# Substitutions in a minibinder against a DarT domain-containing protein

The target is a DarT domain-containing protein from Gammaproteobacteria. The site is formed mostly by helices, with parts of several strands and loops, and it mixes polar, charged and hydrophobic side chains.

Target sequence: MLAMRLTSVATERATTGNTQNHEGIELLNHYGISYLYHITHINNLPSILASGLLSHSLAHQQCDLTDISDLEVNARRTLKDPIFRRHLHEYVPTYFTPRNPMSYLRRELANELVILKLNRELLLQADSLFTDGNAACCQTHFFNNLNALDQLDWDCLNSRYWNDYIGGKRKRCAEMLIPNSIKTQNIMQIAVNGSSTLRTALQSTGKSISVVLQPELFF

The starting design is a three-helix minibinder of 68 residues: MRYRFSRWMLFDDLEYFLFYLLFEIDREEFEKFLSNLREIFKSFGFDLSDEEYEEYVRFYRRMFDELR

Predicted structure:
């Protein structure tokens, strides 16, 4: 709804002053995009803080353990994006909302999961992509131009219940695909569901990243 | 500074990877994936106990059924 977009203007601050990103920032504000969201197990925090949040492909490339071809037992079914022709595993997947079907399916693990609230400017990178739904679904379109943000179903993305929308599960999993890795400096906040998870996350971060208790972002 | 791949990263990757596929694969392909799950974990150096394997199988089947 239009009212949600009007509130996004107040969240723009402290940008780096890079003038080439000015129009991109205005589009992010217009659509109310404050963060990119990524959900992960809390035990991954030490490695993420040390090395960044890596794409599946990059993580395996940096490990001395497994031939990447062995991990592609389903490689004949692995999709490539239609714009850069990269395997989806070469991107770090992020979402417009943490309350989506993927996190719902993992709801039993809410006290073991954390939500990474990531720098929205990652979407301004020239080789970043976004989608109007789950990236693996055949109906989903890929975009590399922020002007195409009007192609997303924002009513569904901002809704309480995705089941009220045709294709709601797919649409609610709209993604922003960030190539290769997300550096630790782009993790703006870590949201957690409960106080024990808060304590563990604070220990892992050493207060280098803001950790916030936001159970409303979980199921 | 050495990147260490953990079983928790494998868990996240498998859930994300499977979530990508659940819109596109049928039950037969899904069950084949489940039958390979122990070998996938073993290739990363993780031996699943029978109890752990059954827990993952139950979890992934629920995901598949709930998405349909």

Every structure and verdict here reflects a computed view of the interface, and none was measured in a lab. Substitutions are always in the binder, and each candidate is built on and compared with the current lead, meaning the best design so far.

1. F5L changes Phe5, in the binder's opening loop, which rests on target Ala59 and Cys63. It is predicted to render the binder neither more nor less potent, so the starting design remains the current lead. Leucine keeps only the Cys63 contact, which suggests that a smaller hydrophobic side chain is enough here.

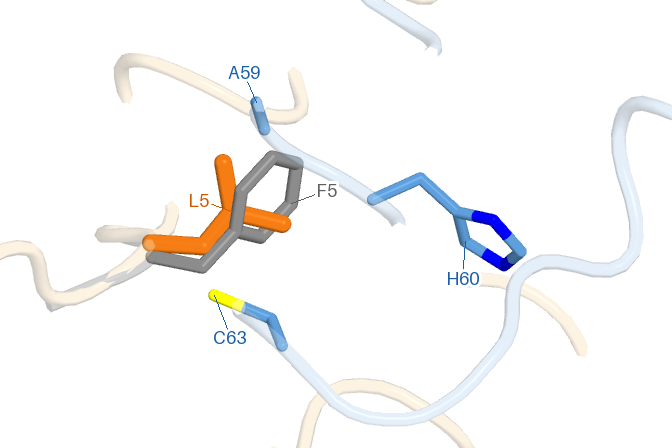
F5L beside target Ala59, His60 and Cys63, with the old side chain in gray, the new one in orange and target residues in blue. The close-ups each come from a single predicted structure, whose polar contacts are dashed; some don't hold up in repeat predictions, and the text doesn't count them.

2. Y3H+W8Y alters binder Tyr3, which lies on target Ser51, Leu54, Ala59 and Cys63, and binder Trp8, which sits against target His41 and Asn43 and makes a backbone hydrogen bond to Asn44. The computed verdict is an equivalent binder, and neither substitution is kept. The histidine only grazes target Cys63, while the new tyrosine preserves the tryptophan's contacts and adds a hydrogen bond to target Asn43. Either the loop packing matters little or the two changes offset each other.

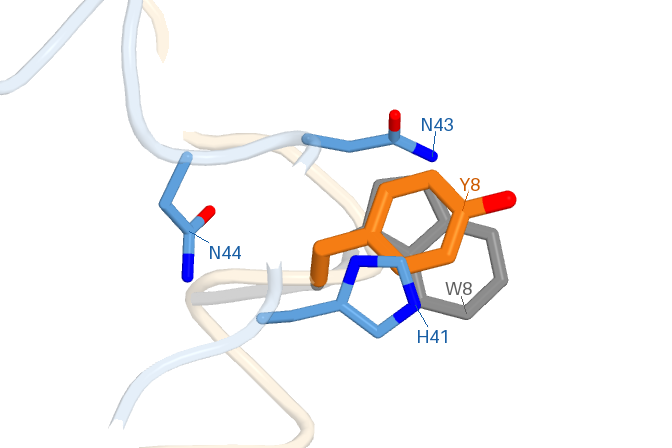
W8Y with target His41, Asn43 and Asn44.

3. F17A+F23Q replaces two rings in helix 1: binder Phe17 touches target His89, and binder Phe23 touches target Asn134, Cys137, Lys169 and Arg170. Once both are in the sequence, affinity is expected to be about unchanged, and the current lead stays. Alanine just brushes target Arg76, and glutamine finds no lasting partner. Apparently neither ring is essential in the starting design.

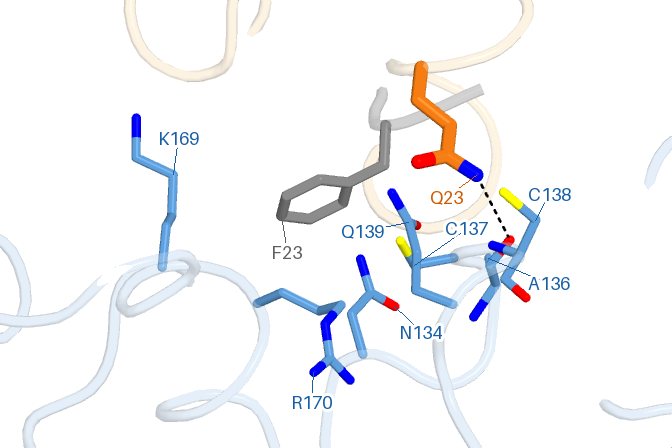
F23Q near target Asn134, Cys137, Lys169 and Arg170.

4. W8L+L21T changes binder Trp8, the partner of target His41, Asn43 and Asn44, and binder Leu21, which has no consistent contact. The pair renders the binder less potent in the prediction and is dropped. The variant cannot be placed reliably on the target, so there are no new contacts to read. Since tyrosine is tolerated at position 8, a flat ring may be needed against target His41, but threonine, a poor helix former, could also be responsible.

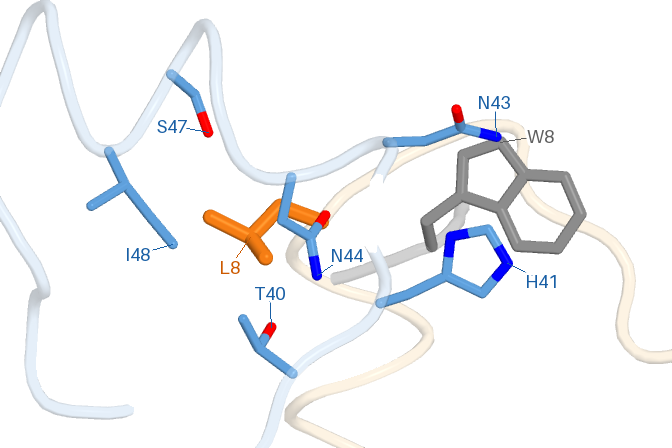
W8L laid onto the earlier design's pose, near target His41, Asn43 and Asn44.

5. F17L+S43E swaps binder Phe17, next to target His89, and binder Ser43 in helix 2, which has a backbone hydrogen bond to target Thr66. This candidate is modelled as an equivalent binder and is not adopted. Leucine meets target His89 and Glu72, while glutamate holds no regular contact. Leucine seems an adequate stand-in for the ring, and the lost hydrogen bond appears to cost little.

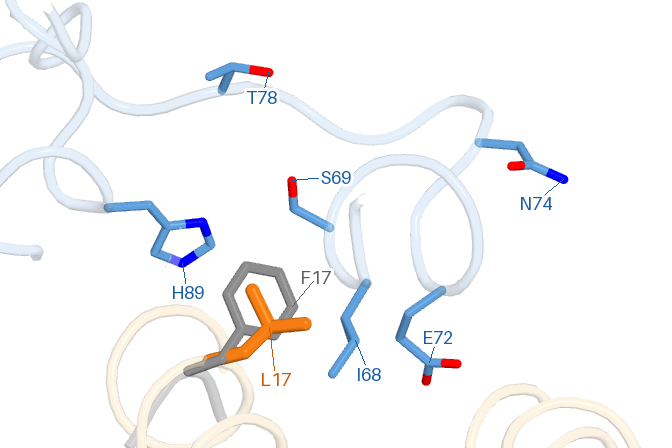
F17L among target Ile68, Glu72, Asn74 and His89.

6. M9Q+K32E involves binder Met9 in helix 1, with a backbone hydrogen bond to target Asn44, and binder Lys32 in helix 2, with no settled partner. With both in place, predicted affinity is higher, and this becomes the current lead. Glutamine keeps the backbone bond, and glutamate forms a salt bridge with target Arg76, although target Glu72 is also close. Binder Phe5, Phe17 and Leu21 gain packing on target His56, Ile68 and Arg77, respectively. The charge reversal is a plausible cause, but neither substitution is tested alone.

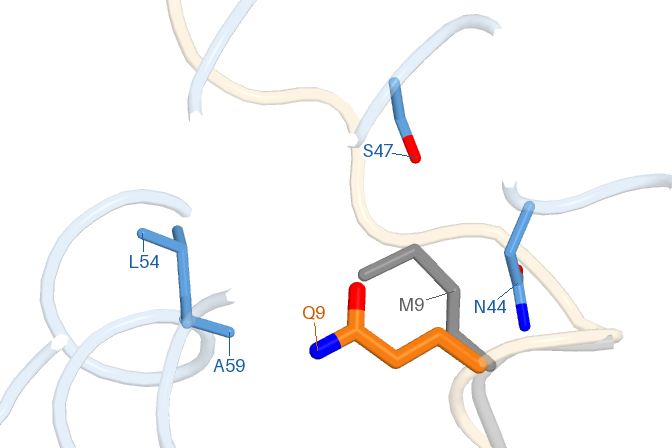
M9Q with target Asn44, Ser47, Leu54 and Ala59.

7. E15F+F44Y changes binder Glu15 in helix 1, salt-bridged to target Arg106, and binder Phe44 in helix 2, which lies on target His56, Leu65, Thr66 and Ile68. The pair is predicted to make the binder more potent, and both are carried forward. The new phenylalanine covers target Met102, Leu105 and Arg106, and the tyrosine settles against target His60 and Leu65. Binder Gln9 gains a hydrogen bond to target Ser47, while the extra packing from candidate 6 disappears. Burying a hydrophobic patch may be worth more than the old salt bridge, though the tyrosine's share cannot be separated.

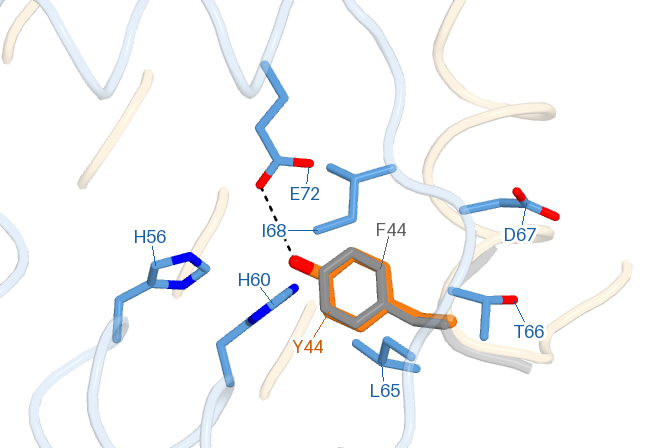
F44Y beside target His56, His60, Leu65, Thr66 and Ile68.

8. F17N+R62Y alters binder Phe17, now against target Ala75, Arg76 and His89, and binder Arg62 in helix 3. That arginine bonds to the backbone of target Leu105 and pairs with target Glu108, close to Arg107. The computed verdict is a severely impaired binder, so the current lead stands. Asparagine hydrogen-bonds to target His89 and tyrosine to target Arg107, but the arginine's bonds are gone, as is the salt bridge from binder Glu66 to target Arg107. Because position 17 accepts alanine and leucine, losing the arginine is the likelier cause, although asparagine is polar and may also weaken the helix.

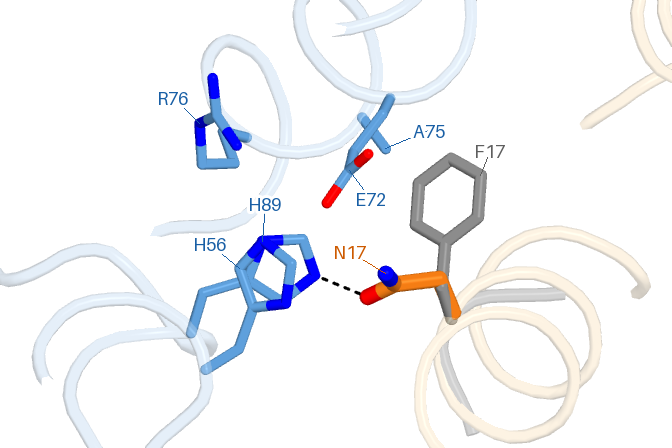
F17N near target Ala75, Arg76 and His89.

9. D12I replaces binder Asp12 in helix 1, which hydrogen-bonds to target Thr40 and forms a salt bridge with target Arg106. Once it is in the sequence, affinity is expected to be lower, and the aspartate stays. Isoleucine leans on target Thr40 and His41 but can make neither polar interaction. This part of the site probably wants a carboxylate more than extra hydrophobic surface.

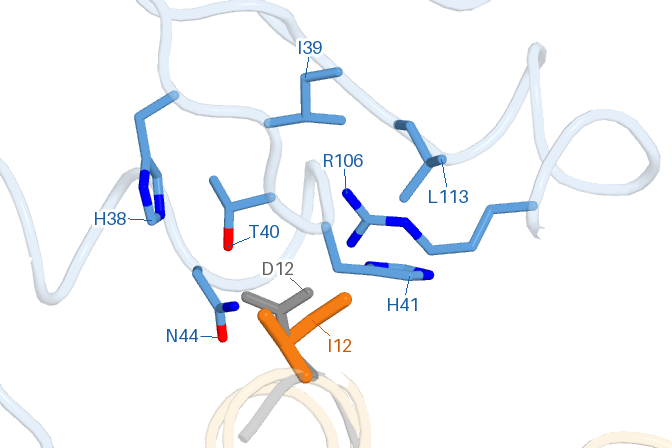
D12I with target Thr40, His41, Asn44 and Arg106.

10. F17W enlarges binder Phe17, which contacts target Ala75, Arg76 and His89. It leaves predicted potency about where it was and is not kept. Tryptophan still reaches target Ala75 and His89 but gives up Arg76. Together with the alanine and leucine variants, this suggests that size matters little among nonpolar residues here.

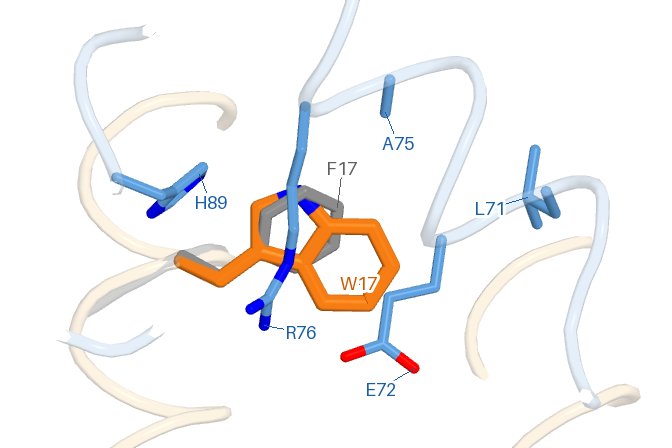
F17W among target Leu71, Ala75, Arg76 and His89.

11. F5L+F33R changes binder Phe5, now on target Ala59, His60 and Cys63, and binder Phe33 in helix 2, on target Leu71. The modelled result is a strongly impaired binder, and the pair is discarded. Leucine again retains only target Cys63, and arginine merely skims the target from Glu72 to Arg76. F5L alone is neutral in the starting design, so suspicion falls on F33R. It trades hydrophobic packing for a positive charge near target Arg76 and might also disturb the binder's core.

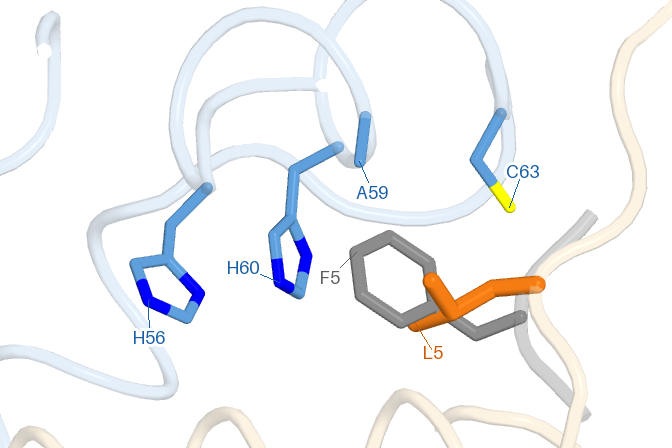
F5L with target His56, Ala59, His60 and Cys63.

12. D12E adds one methylene to binder Asp12, the partner of target Thr40 and Arg106. With this substitution, computed affinity is higher, and the candidate becomes the current lead. Glutamate keeps those interactions and adds hydrogen bonds to target Asn44 and the backbone of target His41. A few contacts shift elsewhere, including the loss of the bridge from binder Glu66 to target Arg107. Read alongside D12I, this suggests that the charge matters and that the longer reach positions it better.

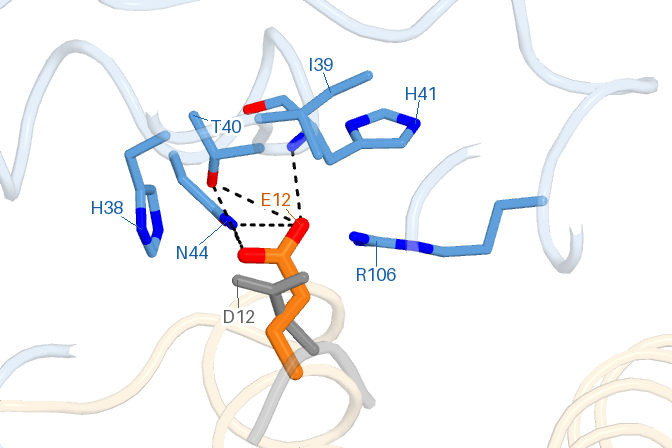
D12E beside target Thr40, His41, Asn44 and Arg106.

13. F11V+L14A shortens two residues of helix 1: binder Phe11, which only brushes target Arg106, and binder Leu14, which rests on target Leu71. The pair is predicted to render the binder much less potent and is dropped. Valine has no persistent contact, and alanine scarcely reaches target Leu71. Hydrogen bonds from binder Gln9 to target Ser47 and from binder Asp13 to target His60 also vanish. The direct losses look small for such a drop, so one or both residues may help brace the helix within the binder.

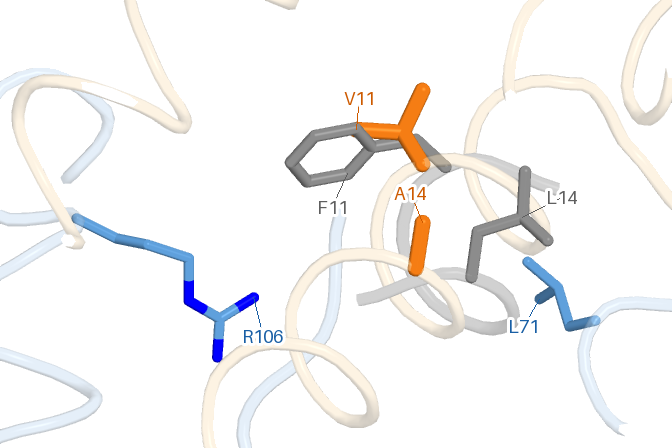
F11V+L14A with target Leu71 and Arg106.

14. I25M changes binder Ile25, in the loop after helix 1, which makes glancing contact with target Arg77. The predicted verdict is a greatly impaired binder, and isoleucine stays. Methionine has no stable partner, and other contacts are both gained and lost along helix 1. The contacts do not explain the size of the effect; perhaps the branched side chain helps shape the turn.

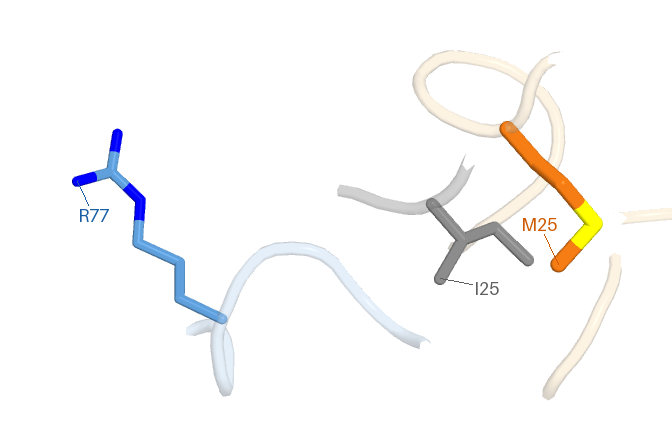
I25M near target Arg77.

15. S6E replaces binder Ser6, just before helix 1, which hydrogen-bonds to target Asn44. Once glutamate is there, affinity is expected to be lower, so the current lead is retained. The new side chain makes no lasting contact, and the distant hydrogen bond from binder Ser43 to target Asp67 is lost too. A short hydroxyl probably fits beside target Asn44 in a way that a long acid cannot.

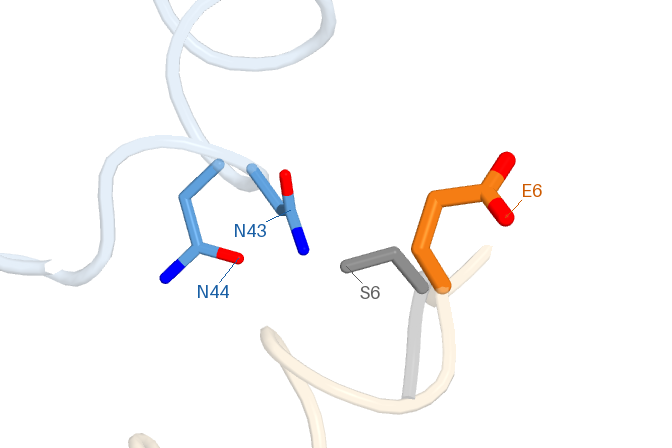
S6E with target Asn43 and Asn44.

16. Y20R+E24D alters the far end of helix 1. Binder Tyr20 lies on target Leu88 and His89 and hydrogen-bonds to Glu175, while binder Glu24 makes a backbone hydrogen bond to target Arg77. The pair makes the binder less potent in the prediction and is not adopted. Arginine forms a salt bridge with target Glu175 and contacts Leu88, Asn134 and Ala136, but leaves His89; aspartate keeps the backbone bond. The new ion pair may not repay the loss of a rigid ring, though the shorter acid could contribute.

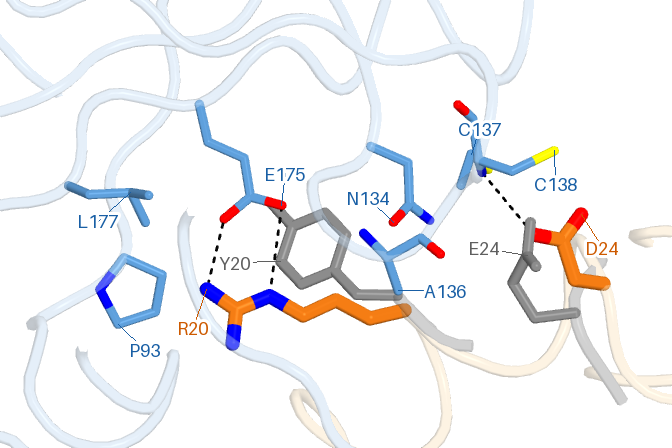
Y20R+E24D, with the old binder laid onto the new pose, near target Asn134, Ala136 and Glu175.

The best design overall is candidate 12, which carries M9Q+D12E+E15F+K32E+F44Y. It is predicted to bind far better than the starting design, and its interface is modelled with confidence.

Final sequence: MRYRFSRWQLFEDLFYFLFYLLFEIDREEFEEFLSNLREIFKSYGFDLSDEEYEEYVRFYRRMFDELR

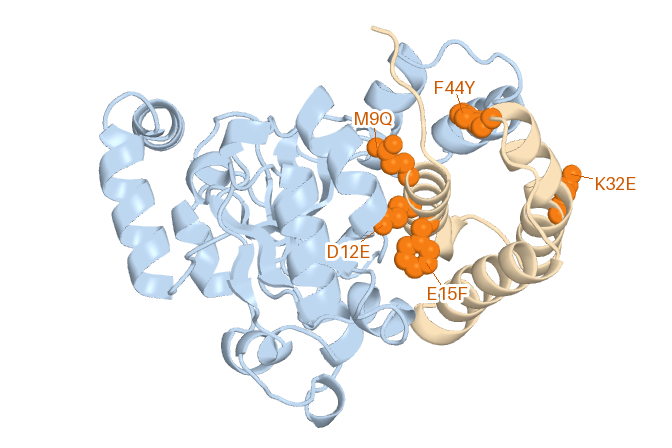
The whole final complex, with the target in pale blue, the binder in pale orange and the side chains that differ from the start as orange spheres.

For this target, the predictions favor an interface carried mainly by helix 1. The clearest preference, supported by single substitutions, is for glutamate at binder position 12, reaching target Thr40, His41, Asn44 and Arg106. Nearby, they favor serine at position 6 for target Asn44 and probably an aromatic ring at position 8 for target His41. Further along, the best design puts binder Phe15 over target Met102 and Leu105, and binder Tyr20 against target Leu88, His89 and Glu175. Binder Asp13, bonded to target His56 and His60, and binder Tyr16, against target His38, Pro93 and Met102, also sit in the interface but are untested.

On the other helices, the predictions favor keeping binder Arg62 opposite target Glu108, with binder Tyr44 beside target His60. Binder Gln9 and Glu32 are supported only as a pair, as are Phe15 and Tyr44, and Glu32 has no regular target contact in the final model. Binder position 17 accepts nonpolar side chains of very different sizes, and positions 3, 5, 23 and 43 show some latitude in the starting design.

The changes to avoid, as modelled, are a hydrophobic replacement such as isoleucine at binder position 12, glutamate at 6 and methionine at 25. The paired results also argue against shrinking 11 and 14 together, placing arginine at 20 or 33, or combining asparagine at 17 with tyrosine at 62. Several of the largest predicted losses involve hydrophobic residues that make little contact with the target, so sparse contact does not make a position safe to change.